Student: What surface does the binder cover on this SnoaL-like domain-containing protein from leotiomyceta?

Target sequence: MSVSLSSLTTREAIADALYRCLLGLDTGDFAMFKSAWLAEDPDTSFVIGDTTTVGFDNIAESLYKRIAALDTTHFTTNIRIDLKDGSDEASLTSYSLAQHYRAGEGLKREGQQLLTGGIYYVDLKEDKGDGLWKVKKWTLKFLWSEGDMSIVGR

Starting binder, a 93-residue minibinder: MDRKLSPAKRRRIAALLEEARRLADRAERAARAGRSPNDPDVRRFYQVYMQAYLGLAFGAGPDSTDPEVERFYDELAELYETYRAILAAVRRR

The two are predicted to dock like this:
């Protein structure tokens, strides 16, 4: 799947940053995953629970390495984008729904799964170098979860 | 990266595990007494278990070999087994 898509409106391009991240995780496509993050900014961060991971290399090592190996689908909906006219910065809220199985078990009838629901809070910036909107800060706050947390790895 | 937990994160995780153990005791008693699987202690137990798991996993990183991190994962595995047993007992009723 191509990283860059033609004919997107600004709001579609902002949402596409989330889609590139999530599709990169679900398909194990690192280039797609990386394209979603403001990777050259040392302050780019991912927040989950009480933990903040700072810097893209650290985000890739913790989030991508852990999740991309699994059989997963990540969905996001109810996207609300706050963008001021002419700004290269935006904020976004959306719902998170993700199903996880251990690698290779997604098509088996196993009882081992982890289902999570929550809210994404995302700060984004347009990268003038390539014209893509990218994540500066991504916060995940869980609302509910069921299953074995060990599935998302250690 | 093999990271150790910061002292603050370690204390946070230890406190969550202690709270989860207290909730597990109450949830087990509720299950033996025939209470609903929607019992607040059963639900809170899972929430605290989840919070502890996330704090450990992202606080230490995926490749940590620190003995303290290993011990915390062992405790979380036992808590999850307890949770499954509680749910099985309640659902049989």
């Amino acid at each position: 799947m191509s990283v860059s898509l033609s004919s997107l409106t600004t709001r579609e391009a902002i949402a596409d940053a989330l889609y590139r991240c999530l599709l990169g995780l679900d398909t194990g496509d690192f280039a797609m995953f990386k394209s979603a993050w403001l990777a050259e900014d040392p302050d780019t961060s991912f927040v989950i629970g009480d933990t903040t991971t700072v810097g893209f290399d650290n985000i890739a090592e913790s989030l991508y390495k852990r999740i991309a190996a699994l059989d997963t689908t990540h969905f996001t909906t109810n996207i609300r984008i706050d963008l001021k006219d002419g700004s290269d910065e935006a904020s976004l809220t959306s719902y998170s729904l993700a199903q996880h199985y251990r690698a290779g078990e997604g098509l088996k009838r196993e009882g081992q799964q982890l289902l999570t629901g929550g809210i994404y809070y995302v700060d984004l910036k347009e990268d003038k170098g390539d014209g893509l909107w990218k994540v500066k800060k991504w916060t995940l706050k869980f609302l509910w979860s069921e299953g074995d947390m060990s599935i998302v790895g250690r | 990266m093999d990271r150790k937990l910061s002292p603050a994160k370690r204390r946070r995780i230890a406190a969550l595990l202690e709270e989860a153990r207290r909730l597990a005791d109450r949830a087990e008693r509720a299950a033996r007494a025939g209470r609903s699987p929607n019992d607040p202690d059963v639900r809170r137990f899972y929430q605290v278990y989840m919070q502890a798991y996330l704090g450990l996993a992202f606080g230490a990183g995926p490749d940590s070999t620190d003995p303290e991190v290993e011990r915390f994962y062992d405790e979380l595995a036992e808590l999850y087994e307890t949770y499954r047993a509680i749910l099985a007992a309640v659902r049989r009723r």

Tutor: Its second helix lies across the target's hydrophobic F46, I48, F142 and M149 and reaches S145 and E146. Charged target residues, including D50, K65 and R154, line the edges. All structures and binding outcomes here come from prediction, with nothing measured.

Student: In the first trial, is the binder with L54→A + A57→G + G59→A predicted to bind worse than its parent, the best design so far?

Tutor: Yes, worse. L54 nestles against the target's I48, F142 and M149, whereas alanine only grazes M149. Position 57 also loses its backbone hydrogen bond to target R66. Reduced hydrophobic contact is a plausible cause, and the parent stays.

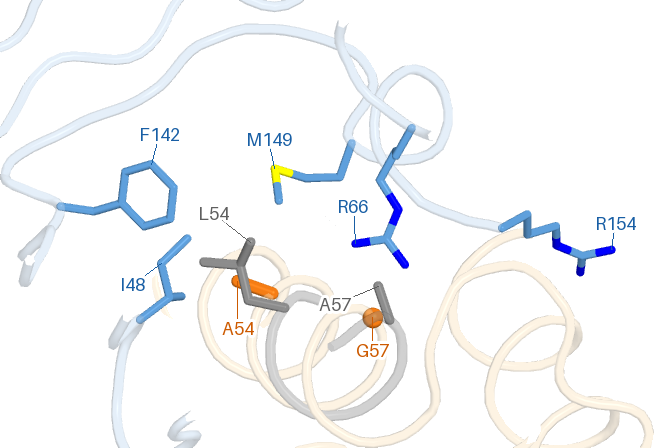
L54→A and A57→G near target I48, R66, F142 and M149, with old side chains gray, new ones orange and target residues blue. Throughout, dashed lines are the polar contacts of just the one model drawn; the text follows the consensus of the predictions, so the two can differ.

Student: Does Y46→A + G59→N reduce predicted affinity?

Tutor: Yes, sharply. The binder's Y46 rests against target S145 and E146 and hydrogen-bonds to S145 and the G147 backbone. Alanine keeps none of this, and a new hydrogen bond from N59 to target T51 apparently cannot compensate.

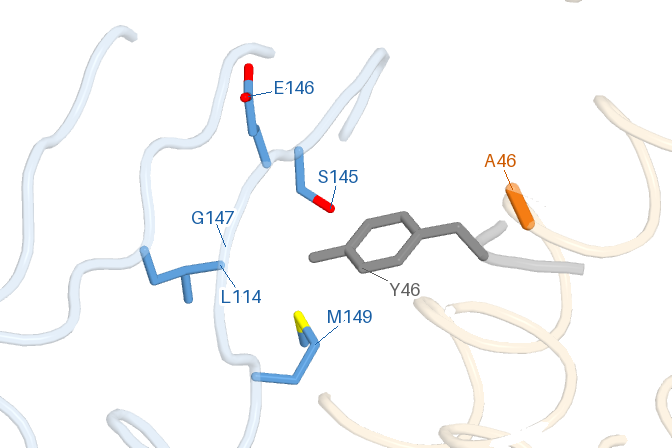
Y46→A beside target S145, E146 and G147.

Student: Does Y53→I + Y73→I + L87→I strengthen the modelled hold?

Tutor: No, it gets far weaker, and the binder cannot be placed reliably. In the parent, Y53 covers target M149 and S150, Y73 lies along target R154, and L87 only brushes target E146. The flat rings may matter, but without a dependable structure that remains a guess.

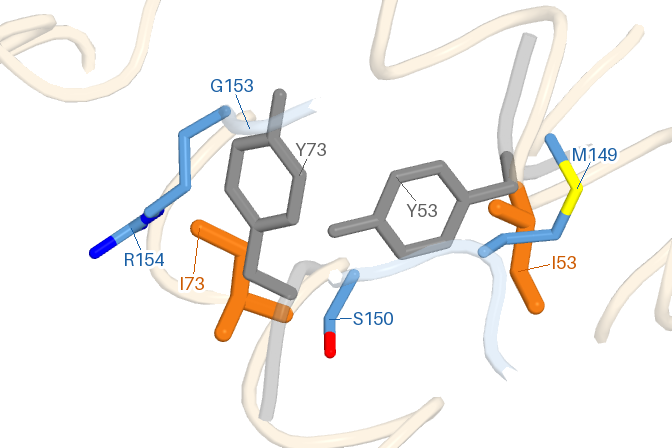
Y53→I and Y73→I, overlaid on the parent's pose, near target M149, S150 and R154.

Student: Does Y46→S + P62→Q undermine what the parent does well?

Tutor: Yes, predicted binding falls. Serine retains a hydroxyl but makes no lasting contact, so the tyrosine's reach probably matters. In the binder's loop, glutamine merely skims target R66, which proline sits against.

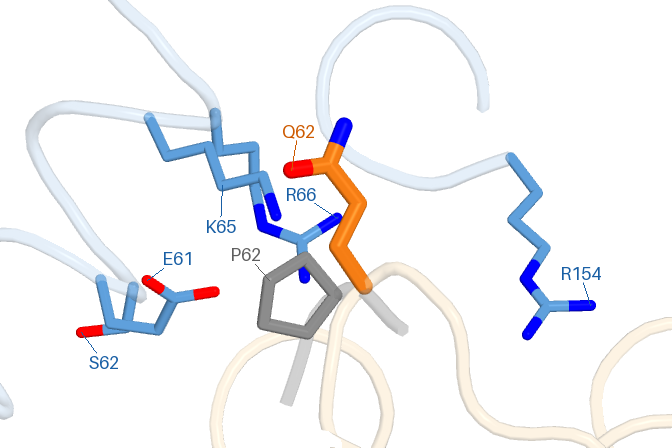
P62→Q near target K65, R66 and R154.

Student: Rate G59→Y + G61→V + Y80→A: helps, hurts or neutral?

Tutor: It hurts, by prediction. Y59 gains contact with target T51, but the binder's F58 loses T51 and the target's F46. V61 hardly engages, and alanine at 80, on the third helix, gives up the ring's contact with target G147 and D148. The starting design remains the parent.

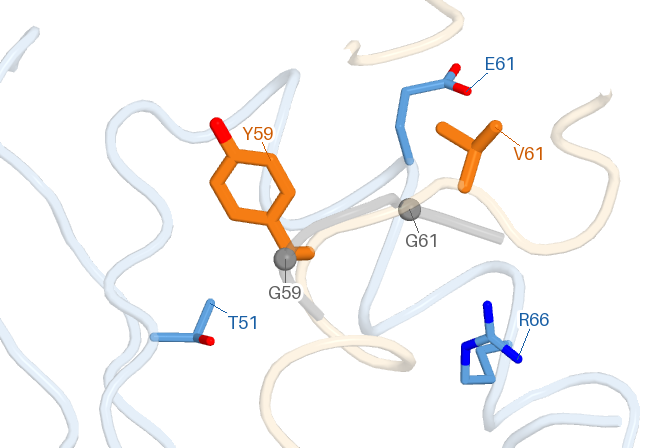
G59→Y and G61→V near target T51, E61 and R66.

Student: Is M50→F + L56→V + Y80→F harmful or helpful?

Tutor: Helpful, the models suggest, and this becomes the parent. The binder's F50 keeps methionine's contacts with target F142 and M149 and adds S145, perhaps because a broad ring fills that space better. F80 still meets target D148, while position 56 stays off the interface. Binder Y53 and P62 also gain hydrogen bonds with target R154. No change can claim the credit alone.

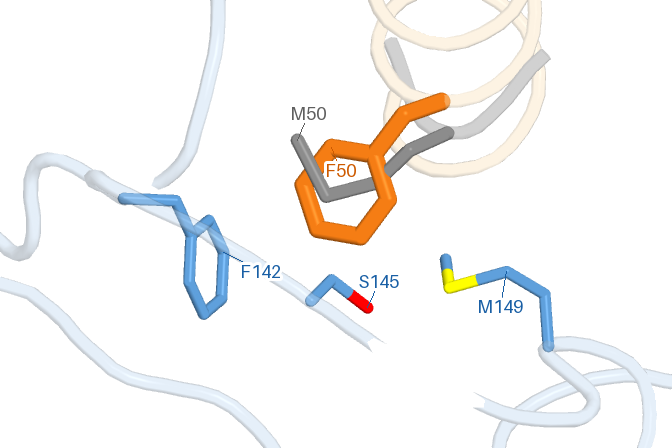
M50→F beside target F142, S145 and M149.

Student: Is the R12→E + Q51→N + L54→M variant expected to bind worse than this parent?

Tutor: Yes, far worse. R12, on the binder's first helix, forms a salt bridge with target D50, and glutamate puts a like charge there instead, which probably repels. The shorter N51 loses glutamine's hydrogen bond to that same aspartate. M54 keeps target I48 and F142 but loses M149.

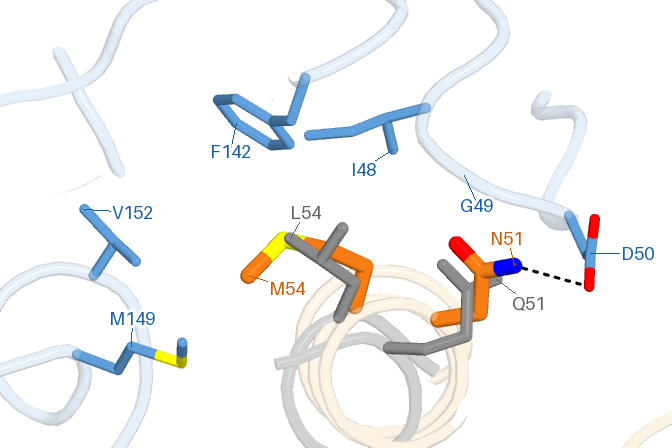
Q51→N and L54→M near target I48, D50, F142 and M149.

Student: Does F58→W + R84→Q reduce computed affinity?

Tutor: No, it seems to increase, and both changes carry forward. The parent's F58 touches target I48 and R66, while tryptophan also reaches the target's F46, T51, S62 and L63. The larger ring seems suited to this broad, partly hydrophobic patch. Q84 only grazes target Q112, so tryptophan is the likelier contributor.

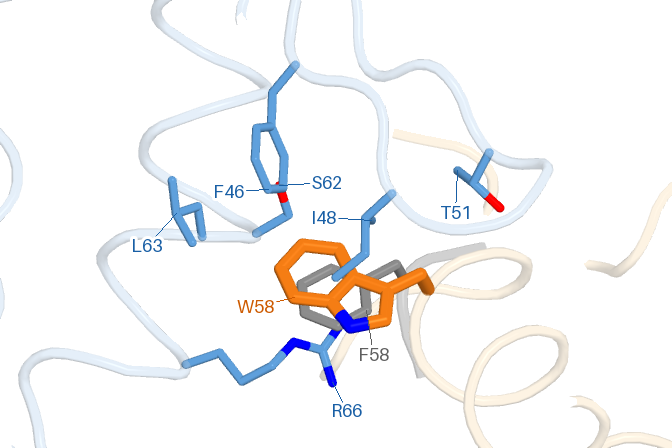
F58→W among target F46, I48, T51, S62, L63 and R66.

Student: Does Y46→H + W58→D + P62→E strengthen the predicted grip?

Tutor: No, it weakens greatly, and no trustworthy arrangement emerges. These changes replace the tyrosine bonded to target S145, the tryptophan over target I48 and L63, and the proline against target R66. Burying aspartate in the tryptophan's place would be costly, though I can only infer that from the parent.

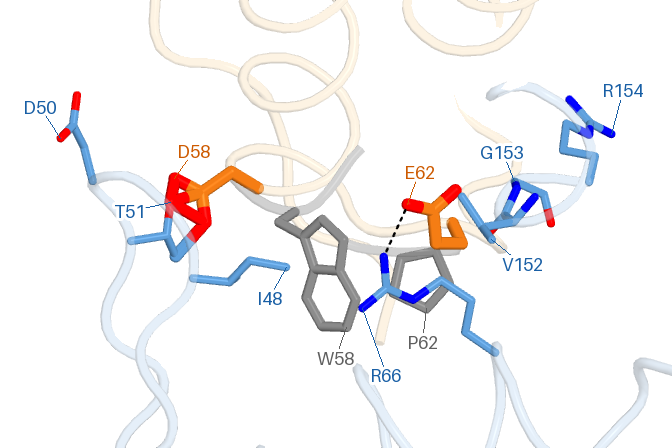
W58→D and P62→E near target I48, T51, R66 and R154.

Student: Does K9→L + F50→D undermine the parent?

Tutor: Yes, severely, according to the models. Leucine touches target D50 and T51 but loses lysine's hydrogen bond to T51. The binder's new aspartate hydrogen-bonds to target S145, yet abandons F142, and binder Y46 loses S145 and E146. A charge probably fits poorly in this hydrophobic spot.

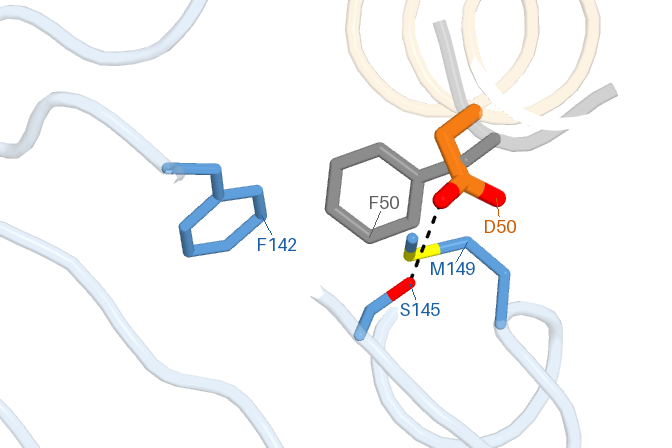
F50→D beside target F142, S145 and M149.

Student: How does F50→M + W58→F + F80→Y rate?

Tutor: It hurts predicted binding. All three positions return to their starting residues. M50 loses target S145, and F58 loses the target's F46 and S62, although Y80 adds a hydrogen bond to the target's G147 backbone. Since V56 and Q84 remain, this supports the three parent residues as a group.

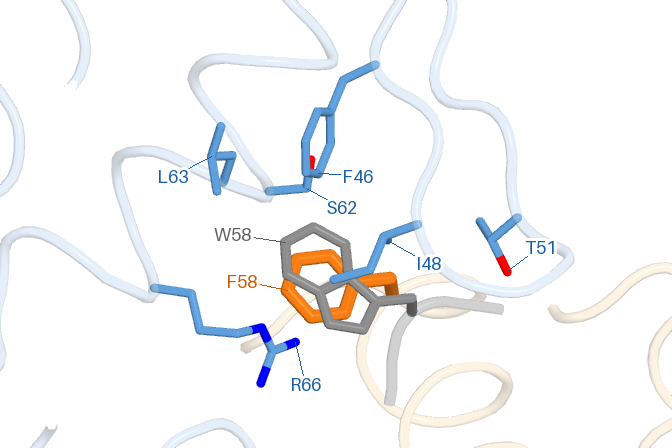
W58→F among target F46, I48, T51, S62, L63 and R66.

Student: Is Y46→G + D63→L + F80→K harmful or helpful?

Tutor: Very harmful, the prediction suggests. Glycine loses the tyrosine's hold on target S145 through G147, and L63 gives up a salt bridge with target K65. K80 pairs with target D148 but also approaches the positive target R102, which may offset that attraction.

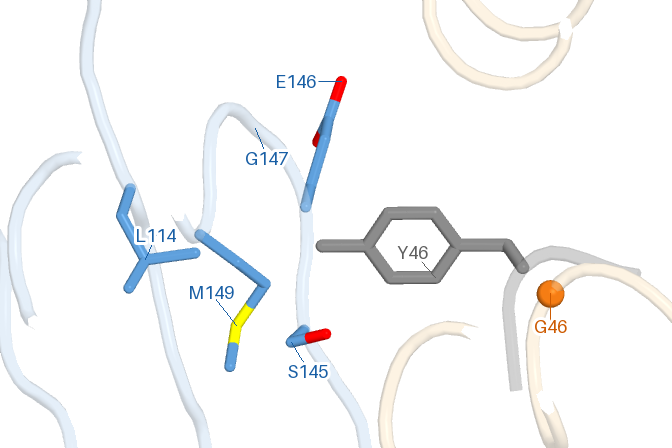
Y46→G beside target S145, E146 and G147.

Student: Is Y49→R + S64→A + F80→W predicted to be worse than the parent?

Tutor: Yes, much worse. The binder's Y49 leans on target M149 and hydrogen-bonds to its backbone, while arginine scarcely reaches it. Position 64 loses its backbone hydrogen bond with target R154. W80 keeps target G147 and D148, so the visible losses point toward the other two changes.

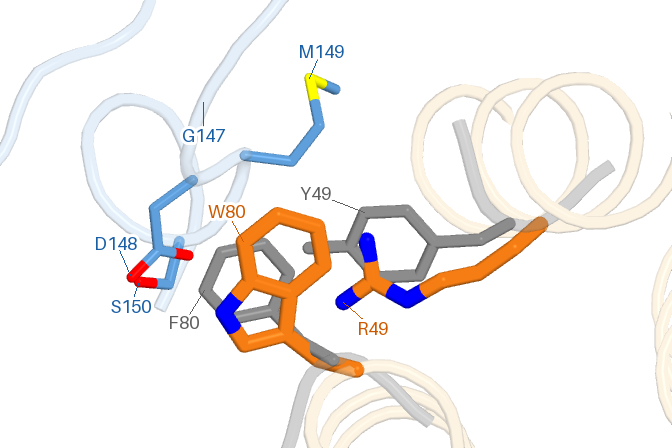
Y49→R and F80→W near target G147, D148 and M149.

Student: Does K9→D + F50→L lower expected affinity?

Tutor: Yes, it seems to drop steeply. Aspartate loses lysine's hydrogen bond to target T51. Leucine, like methionine, touches target F142 and M149 but misses S145, and binder Y46 loses E146 and its bond to G147. Hydrophobicity alone may be insufficient at binder position 50, though the K9 change clouds that reading.

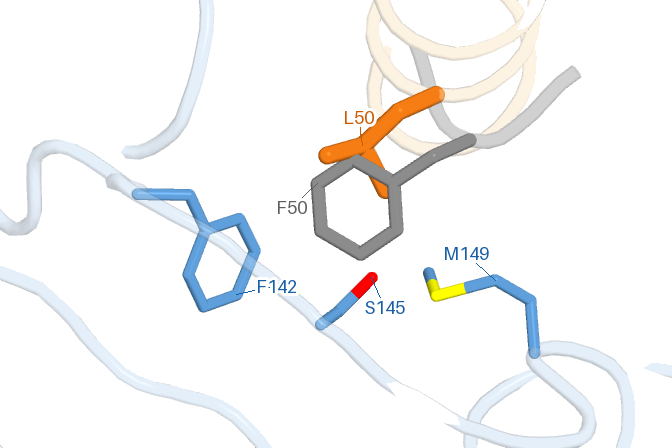
F50→L beside target F142, S145 and M149.

Student: Does F80→L + Q84→E strengthen modelled binding?

Tutor: No, it gets weaker. Leucine fails to keep the ring's contact with target G147 and D148, and E84 loses a faint touch on target Q112. Binder Y46 also comes away from target S145 and E146, so the ring at 80 may help seat that region. The parent stays.

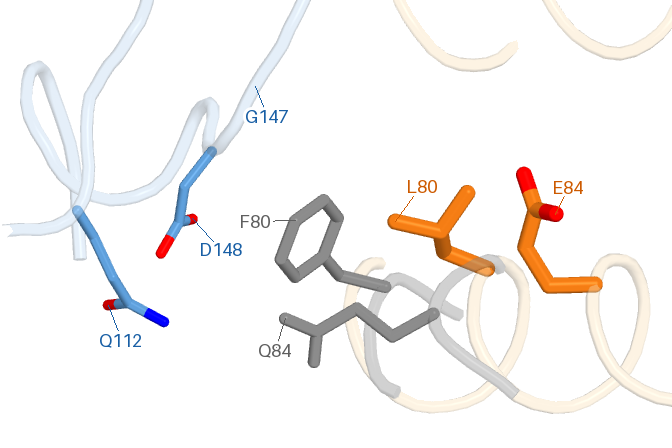
F80→L and Q84→E near target Q112, G147 and D148.

Student: Does A57→L + E70→D + V90→A undermine the parent's strengths?

Tutor: No, it is predicted to build on them, and all three changes are kept. L57 trades a backbone hydrogen bond with target R66 for contact with target V152 and G153. D70 preserves the salt bridge to target R154, and position 90 stays clear of the target. The new hydrophobic contact is the likeliest explanation, though it is not isolated.

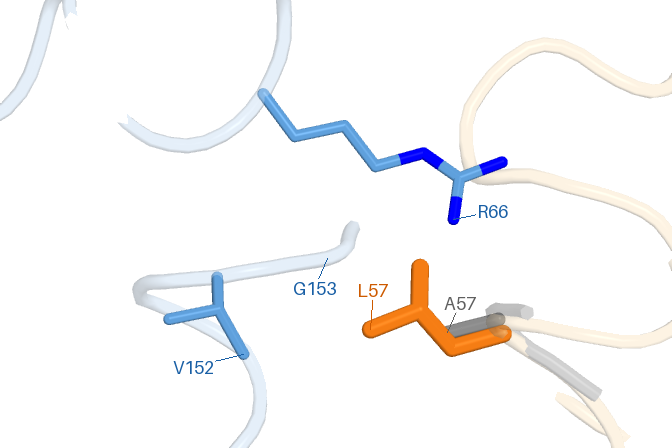
A57→L near target R66, V152 and G153.

Student: Which design is best overall?

Tutor: That one. It is predicted to bind far better than the start, with a confidently modelled interface, and carries M50→F + L56→V + A57→L + F58→W + E70→D + Y80→F + R84→Q + V90→A.

Final sequence: MDRKLSPAKRRRIAALLEEARRLADRAERAARAGRSPNDPDVRRFYQVYFQAYLGVLWGAGPDSTDPEVDRFYDELAELFETYQAILAAARRR

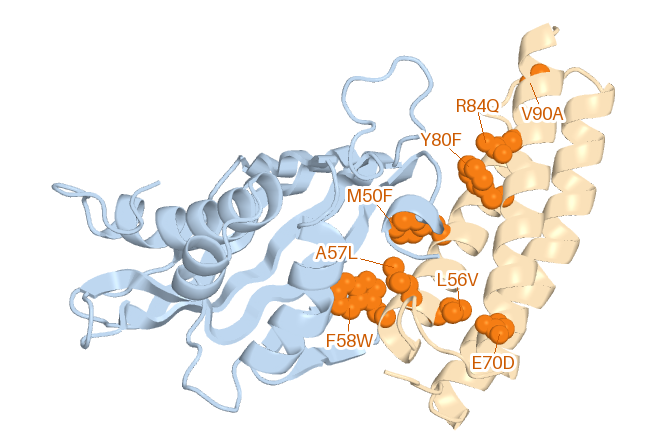
The final complex, with the target pale blue, the binder pale orange and side chains that differ from the start as orange spheres.

Student: So what does this target want from a binder?

Tutor: The predictions favor large hydrophobic side chains along the second helix: phenylalanine at 50 against target F142 and M149, leucine at 54 against I48 and F142, leucine at 57 against V152, and tryptophan at 58 over the target's F46, I48 and L63. They favor tyrosines at binder positions 46, 49 and 53, combining ring contact with hydrogen bonds, and phenylalanine at 80 over target G147 and D148.

At the edges, the preferred designs keep binder K9 bonded to target T51, R12 paired with target D50, and both Y73 and an acid at 70 beside target R154. Because changes come in groups, each preference is an inference. The predictions argue against shrinking Y46, losing the ring at 80, putting charges at binder positions 50 or 58, and facing target D50 with another acid.